# Fitting a minibinder to an archaeal DUF5658 protein

The surface this binder covers is a largely hydrophobic stretch of helices, bordered by a short strand and its neighbouring loops. It belongs to the target, a DUF5658 domain-containing protein from Archaea. The starting binder has 67 residues, arranged as two helices and a tail. All structures and binding effects here are computed estimates, and only experiments could confirm them.

Target sequence: MRIPGNIEGIAYRLVAVGIALDHLSTRIGLLNPLIREFNPFTVNLAQNSLWPPFDAFMLSVAIAIPALFIRKTRLDGRKVMLLFPLIFGAARLGAALHNFALIILWA

Starting binder: SEESYKLTKKNYENIKKLSKEGLKFEKEELLKYAKSKEDKKTVEIFSSLPSIVMDIDLNFLVVPEIQ

Folding the sequences together gives this model.
């Protein structure tokens, strides 16, 4: 299968980088026992060793939803669905920046 | 600390708010292209999942107050 347009690949790379950096920054931050995870949902995932599979699933969904929509519909504006991985990636990057700033301030 | 908690909550809520606004914009734009009832149904289904995904996500660190 040929790679779709450049915009699609850029969106998927952004969400992959965002998820990876948010996951990594959280892992690094939690090495400090004074630092805790704010989100109680992810605390439960960590307690059950489900954190890495959850983020892998979230990445898969973030790519699969727009990829399926673009390929399975004939809608003229179907690439607008790429806003989802762009927004998700940006949100995860924002969380990662917050986390890295906190790590630095409490290093 | 209380300062870390307040900052974390503010950033978390801001990111969630902006994400929801962006996803609402995405759905509204997609619906402009939907000419048939079938296309509108498809847009509704595919646009509803991103909001659910964003509601349960994001790893945000905080420094709790230690006594």
């Amino acid at each position: 299968m040929r790679i779709p347009g450049n915009i699609e690949g850029i969106a998927y790379r952004l969400v992959a980088v965002g998820i990876a950096l948010d996951h990594l920054s959280t892992r690094i931050g939690l090495l400090n026992p004074l630092i805790r995870e704010f989100n109680p949902f992810t605390v439960n995932l960590a307690q059950n060793s489900l954190w890495p599979p959850f983020d892998a699933f979230m990445l898969s969904v973030a790519i699969a939803i727009p990829a399926l929509f673009i390929r399975k519909t004939r809608l003229d504006g179907r690439k607008v669905m790429l806003l989802f991985p762009l927004i998700f990636g940006a949100a995860r990057l924002g969380a990662a920046l917050h986390n890295f700033a906190l790590i630095i301030l409490w290093a | 600390s209380e300062e870390s908690y307040k900052l974390t909550k503010k950033n978390y809520e801001n990111i969630k708010k902006l994400s929801k606004e962006g996803l609402k914009f995405e759905k509204e734009e997609l619906l402009k292209y939907a000419k048939s009832k079938e296309d509108k149904k498809t847009v509704e289904i595919f646009s509803s999942l991103p909001s659910i995904v964003m509601d349960i996500d994001l790893n945000f660190l905080v420094v709790p107050e230690i006594q």

Each candidate makes a few replacements in the best design so far and is compared with it. Replaced residues always belong to the binder, and the residues they touch belong to the target.

## The tail and the target's strand

What do K9S, E26D and F60G do to the starting design? The candidate is far less likely to bind, by the model, and has no reliable pose. Binder Lys9 and Phe60 originally lie against target Phe38, and Glu26 against Val80, Met81 and Leu83. All three side chains shrink, so lost packing is plausible, though no single replacement can be blamed.

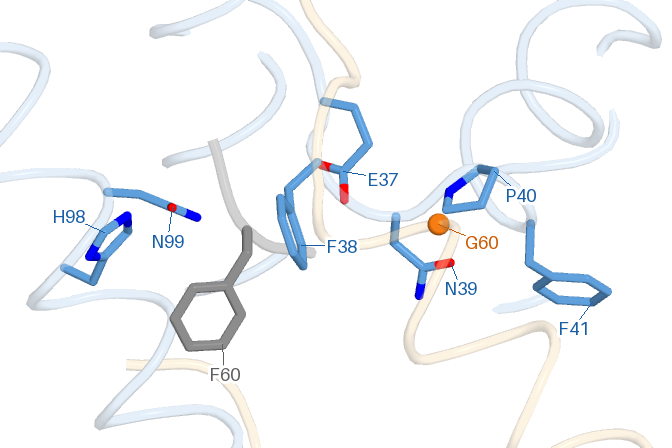
F60G overlaid on the earlier pose near target Glu37, Phe38 and His98, with the old side chain gray, the new one orange and target residues blue. These views use one predicted model apiece and draw its polar contacts as dashes; the discussion ignores those that don't recur across predictions.

How do V62S and V63M fare in the tail? The modelled interface improves, and both are kept. The pose shifts: Ser62 gives up target Arg36 and Phe38 to hydrogen-bond with Thr26 and Glu37, which valine's side chain cannot do. Met63 leaves Leu102 and Trp106 and inherits binder Phe60's former role, bonding through its backbone to Glu37 and Phe38 and covering Ala95 and His98.

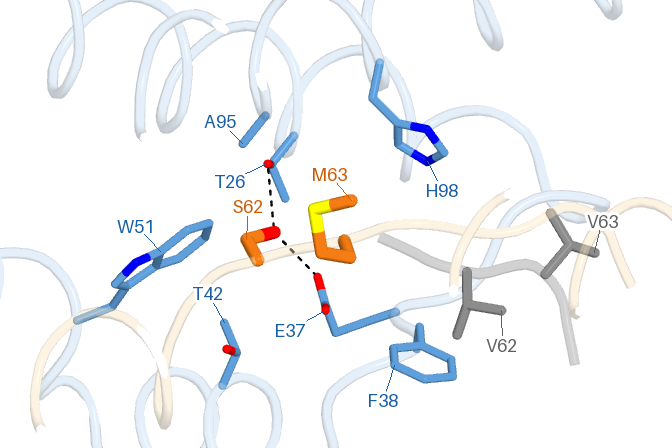
V62S and V63M near target Thr26, Glu37, Phe38 and His98, with the old binder overlaid on the new pose.

What about E26D with F60W? This candidate ranks far lower, and the model cannot place it with confidence. In the shifted pose, binder Phe60 rests against target Phe41, Leu45 and Phe54, where tryptophan may be too bulky. Both candidates carrying the shorter Asp26 lack a dependable pose, however, so it is also a suspect.

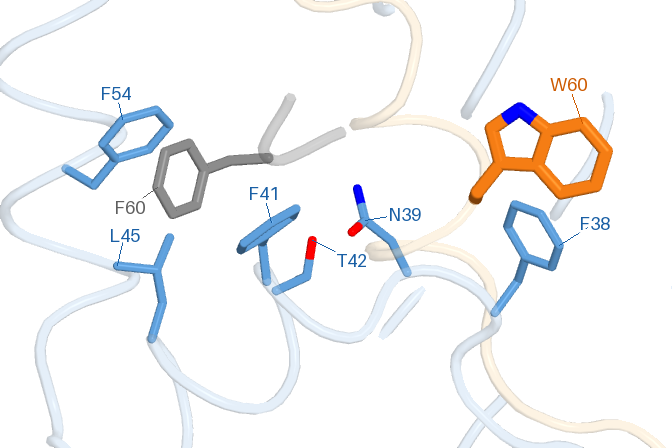
F60W overlaid on the earlier pose beside target Phe41, Leu45 and Phe54.

Where do M54L, M63P and P64I lead? They are expected to reduce affinity. Ile64 adds contact with target Ile35, but Leu54 loses Phe84, and Pro63 loses Ala95, His98 and the bond to Glu37. Proline has no backbone NH to donate and little reach, which may make it a poor occupant of position 63.

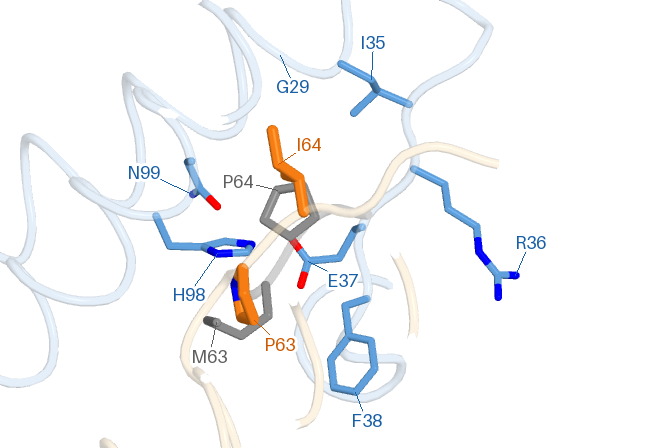
P64I and M63P beside target Ile35, Glu37, Phe38 and His98.

Do E29V, D39V and L61I help? The modelled interface deteriorates. Val29 sits closer to target Val80, while Val39 almost lets go of Leu75. Ile61 abandons Asn39 and Ala95 for the site around Thr26, Ile35 and Asn99, where position 61 lies in the starting design. This shift may undo the tail's newer arrangement.

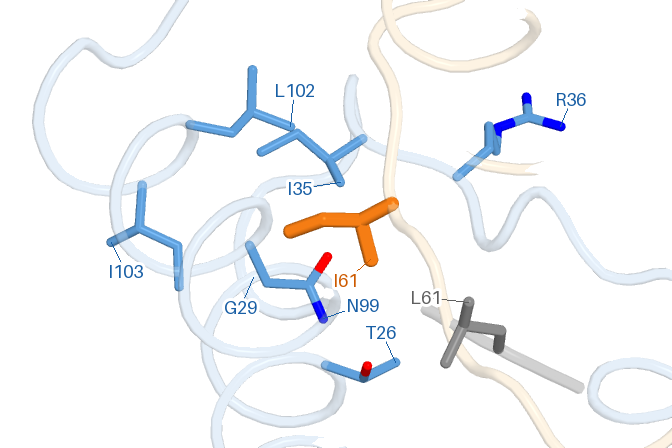
L61I near target Thr26, Ile35 and Asn99, with the old binder overlaid on the new pose.

What happens with V53W, D57Y and P64D? The combination is predicted to be deleterious. Trp53 leaves target Phe84 for Phe57 and Met58, and Tyr57 trades a salt bridge with Arg92 for a hydrogen bond. Asp64 puts a negative charge close to target Glu37, a likely source of repulsion.

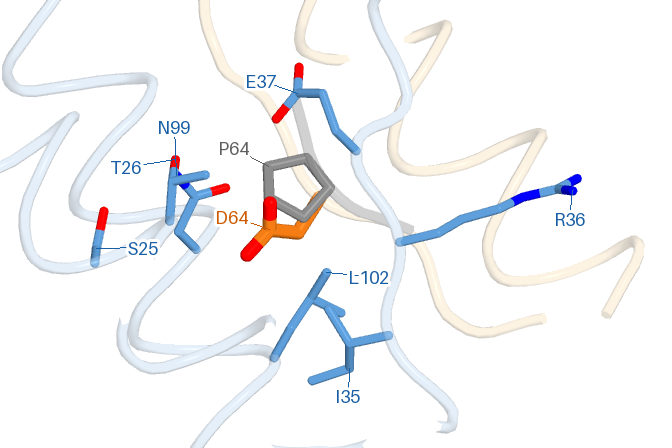
P64D among target Ile35, Glu37 and Asn99.

## The helices and their partners

How does the first helix respond to F25I and E26Q? The pair is predicted to be neutral and is not kept. Ile25 has no lasting hold on target Leu83, which Phe25 touches. Gln26 retains glutamate's contacts with Val80, Met81, Leu83 and Phe84 and hydrogen-bonds to the Phe84 backbone. Length may matter more than charge here, although the two replacements could offset each other.

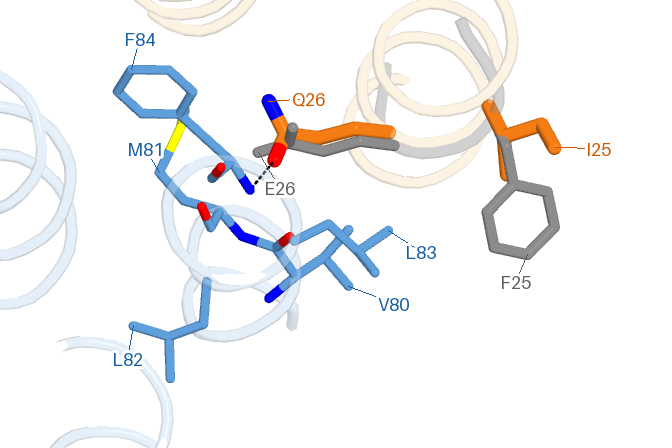
E26Q and F25I beside target Val80, Met81, Leu83 and Phe84.

What follows from I15N, L30I and L49F? Binding becomes much less likely, by the model, and no trustworthy pose emerges. Before the change, binder Ile15 covers target Ala91, Gly94 and Ala95, Leu30 meets Phe69 and Val80, and Leu49 meets Ile65. Polar asparagine seems ill suited to the first patch, but reshaping the other two contacts could matter as much.

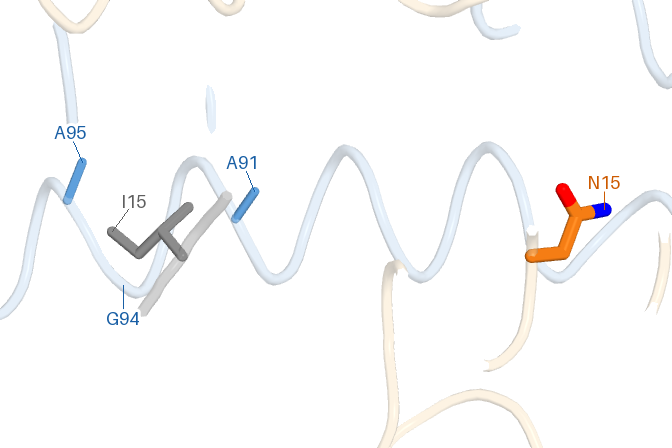
I15N overlaid on the earlier pose against target Ala91, Gly94 and Ala95.

And K9D with Y33F? This candidate ranks far lower, with its placement unresolved. Binder Lys9 only grazes target Phe38, while Tyr33 lies along Leu75, Asp76 and Gly77. The replacements reverse a charge and remove a hydroxyl, but these contacts do not explain so large a drop.

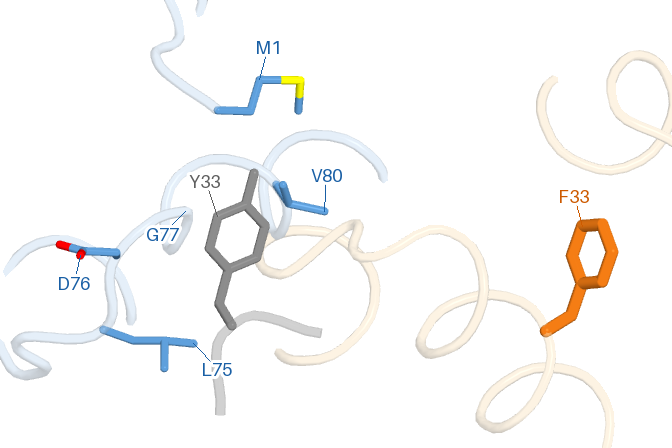
Y33F overlaid on the earlier pose near target Leu75, Asp76 and Gly77.

What is the effect of two aromatic replacements, I15F and D39W? They are expected to reduce affinity. Trp39 extends its contacts beyond target Leu75 to Thr73 and Arg74, yet Phe15 loses Ala91. A rigid ring may fit that patch of small residues less snugly than isoleucine does.

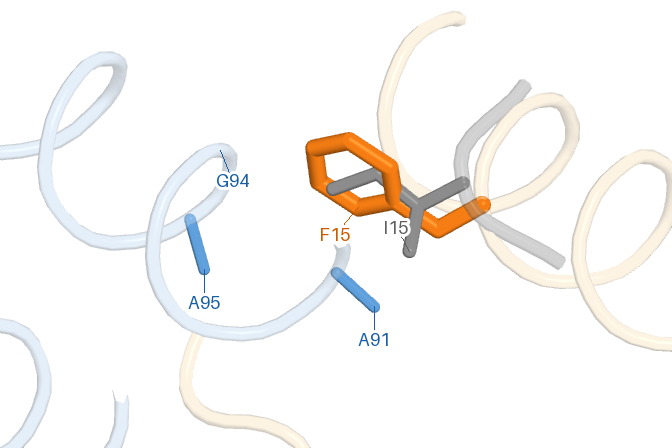
I15F against target Ala91, Gly94 and Ala95.

## The target's arginines and hydrophobic patches

How do D57S and E65R affect the interface? In the model, it deteriorates. Ser57 still touches target Met58 and Phe88 but loses the salt bridge to Arg92. Arg65 keeps Phe38 but loses both the salt bridge and the backbone pairing with Arg36. The target's arginines appear to prefer acidic partners, though the two losses cannot be weighed separately.

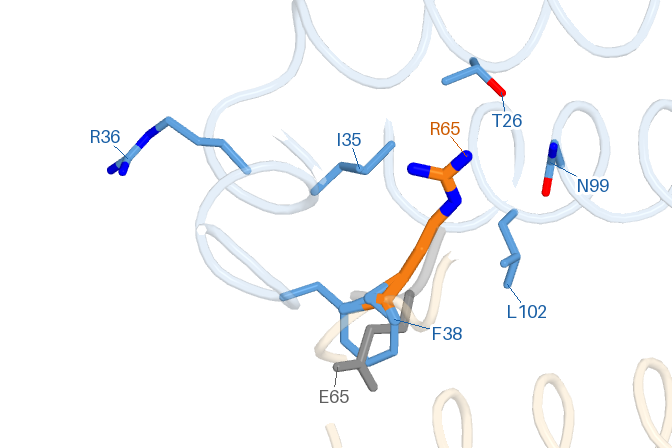
E65R near target Arg36 and Phe38.

What comes of pairing M54I with P64I? The pair is expected to enhance affinity and joins the best design so far. Ile54 preserves methionine's contacts with target Phe84 and Phe88. Ile64 keeps proline's contacts with Thr26, His98 and Asn99, adds a backbone bond to Asn99, and reaches hydrophobic Ile35, Leu102 and Ile103. Filling this site probably helps, but context matters: alongside Leu54 and Pro63, the same isoleucine misses Leu102 and Ile103 in a lower-ranking candidate.

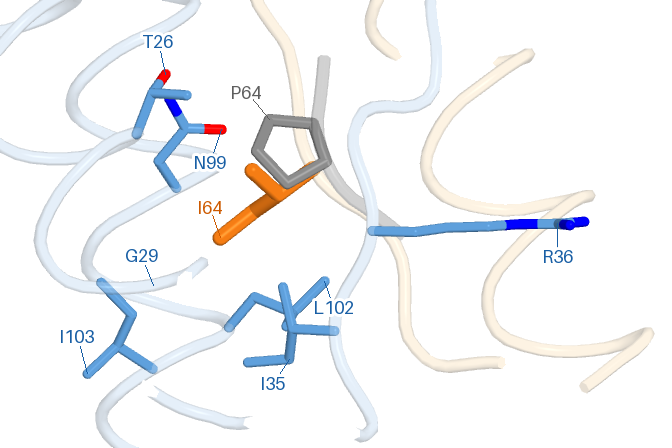
P64I among target Thr26, Ile35, Asn99, Leu102 and Ile103.

Do P50A and N59P make a difference? The candidate ranks about level and is set aside. Ala50 holds target Phe84 but releases Ile65, which binder Phe46 picks up. Pro59 keeps the backbone bond to Asn39 and adds Phe41. Binder Ile15 and Leu61 both lose target Ala95, so gains and losses may cancel.

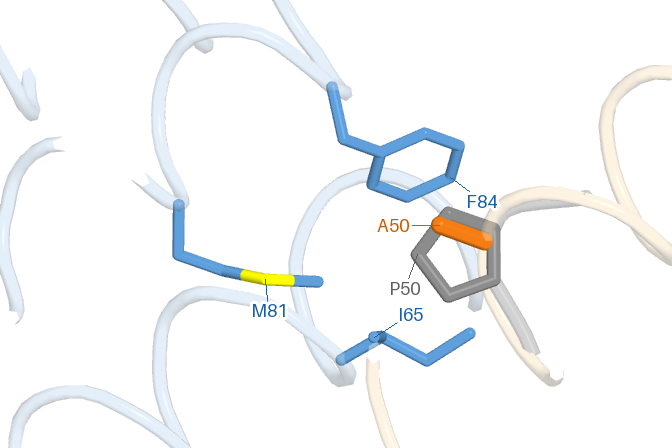
P50A near target Ile65, Met81 and Phe84.

What if the replacements are E26R and V53F? They are predicted to be strongly deleterious. Of glutamate's four target partners, Arg26 retains only Leu83. Phe53 keeps Val61 and gains Ile65 but leaves Phe84 and Phe88. Both larger side chains withdraw from Phe84, suggesting that this region has little room for extra bulk.

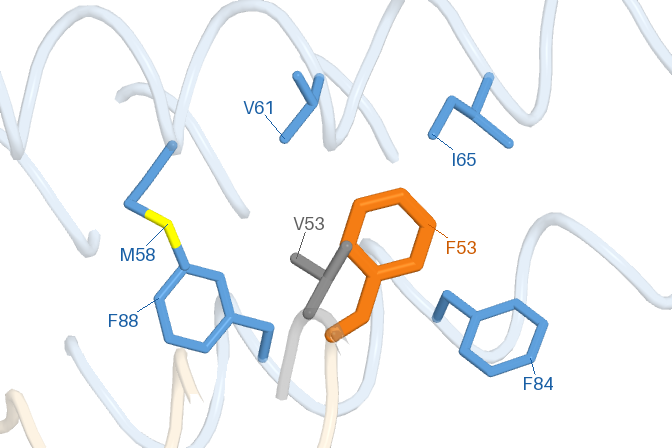
V53F among target Val61, Ile65, Phe84 and Phe88.

How do F60Y, L61F and Q67V compare? The candidate is less likely to bind, by the model. Tyr60 and Val67 reproduce their predecessors' contacts. Phe61 gains target Ala91 and Arg92 but drops the backbone bond to Asn39, and binder Ser62 exchanges its bond to Thr26 for one to Asp22. The added packing may not repay this disturbance.

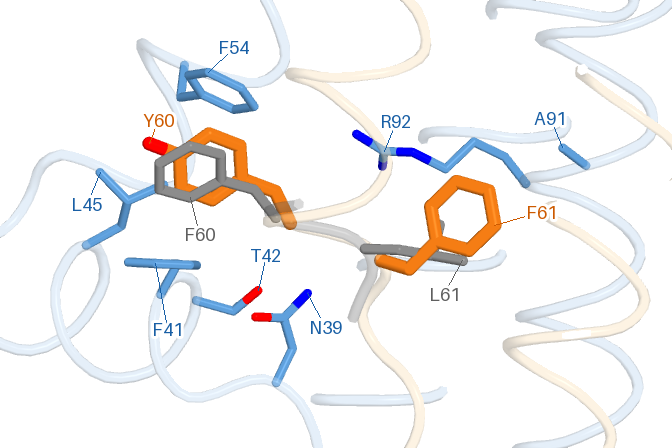
F60Y and L61F near target Asn39, Phe41, Phe54 and Arg92.

What do N11D, P50A and N59K bring? They are predicted to be beneficial, and all three are kept. Asp11 retains the hydrogen bond to target His98 and now also rests against it. Lys59 keeps the backbone bond to Asn39 and adds Phe41, perhaps through its long hydrocarbon stem. Ala50 again cedes Ile65 to binder Phe46, this time with no loss at Ala95. Since P50A with N59P is neutral, alanine cannot simply take the credit.

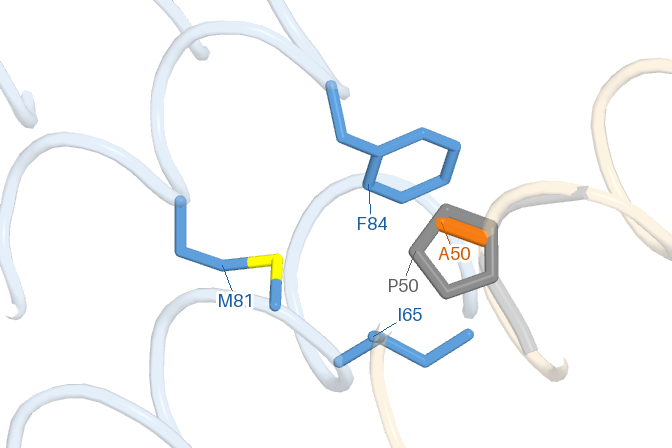
P50A beside target Ile65, Met81 and Phe84.

## What the target wants

The best design overall carries N11D, P50A, M54I, N59K, V62S, V63M and P64I. It ranks far above the start, and its interface is predicted with confidence.

Final binder: SEESYKLTKKDYENIKKLSKEGLKFEKEELLKYAKSKEDKKTVEIFSSLASIVIDIDLKFLSMIEIQ

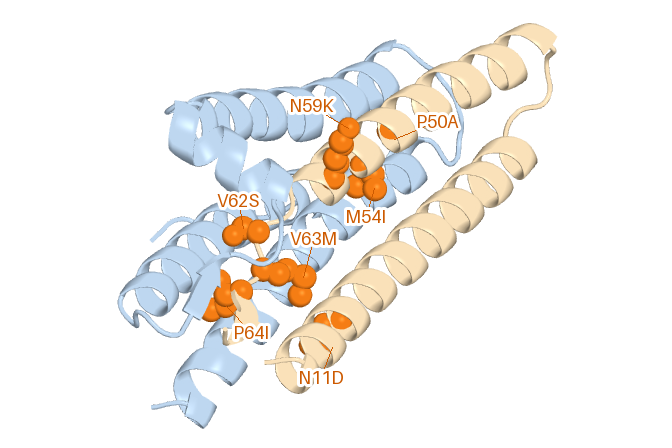
The whole final complex, with the target pale blue, the binder pale orange and side chains that differ from the start as orange spheres.

The predictions favor a tail that pairs its backbone with the target's strand. Along that tail, they favor a small hydrogen-bonding residue at binder position 62, methionine at 63 over target Ala95 and His98, and isoleucine at 64 reaching Ile35, Leu102 and Ile103. Just before these, binder Phe60 and Leu61 combine hydrophobic packing with backbone bonds.

On the helices, they favor moderately sized nonpolar residues: binder Ile15 against target Ala91, Gly94 and Ala95, and binder Val53 and Ile54 against target Phe84 and Phe88. Position 26 appears to suit glutamate or glutamine. Acidic residues at binder positions 57 and 65 complement target Arg92 and Arg36, and binder Asp11 engages target His98.

The changes to avoid, each seen only alongside other replacements, are aromatic bulk at binder positions 15, 53 and 61, a polar residue at 15, aspartate or arginine at 26, proline at 63, a negative charge at 64, and loss of the salt bridges to the target's arginines.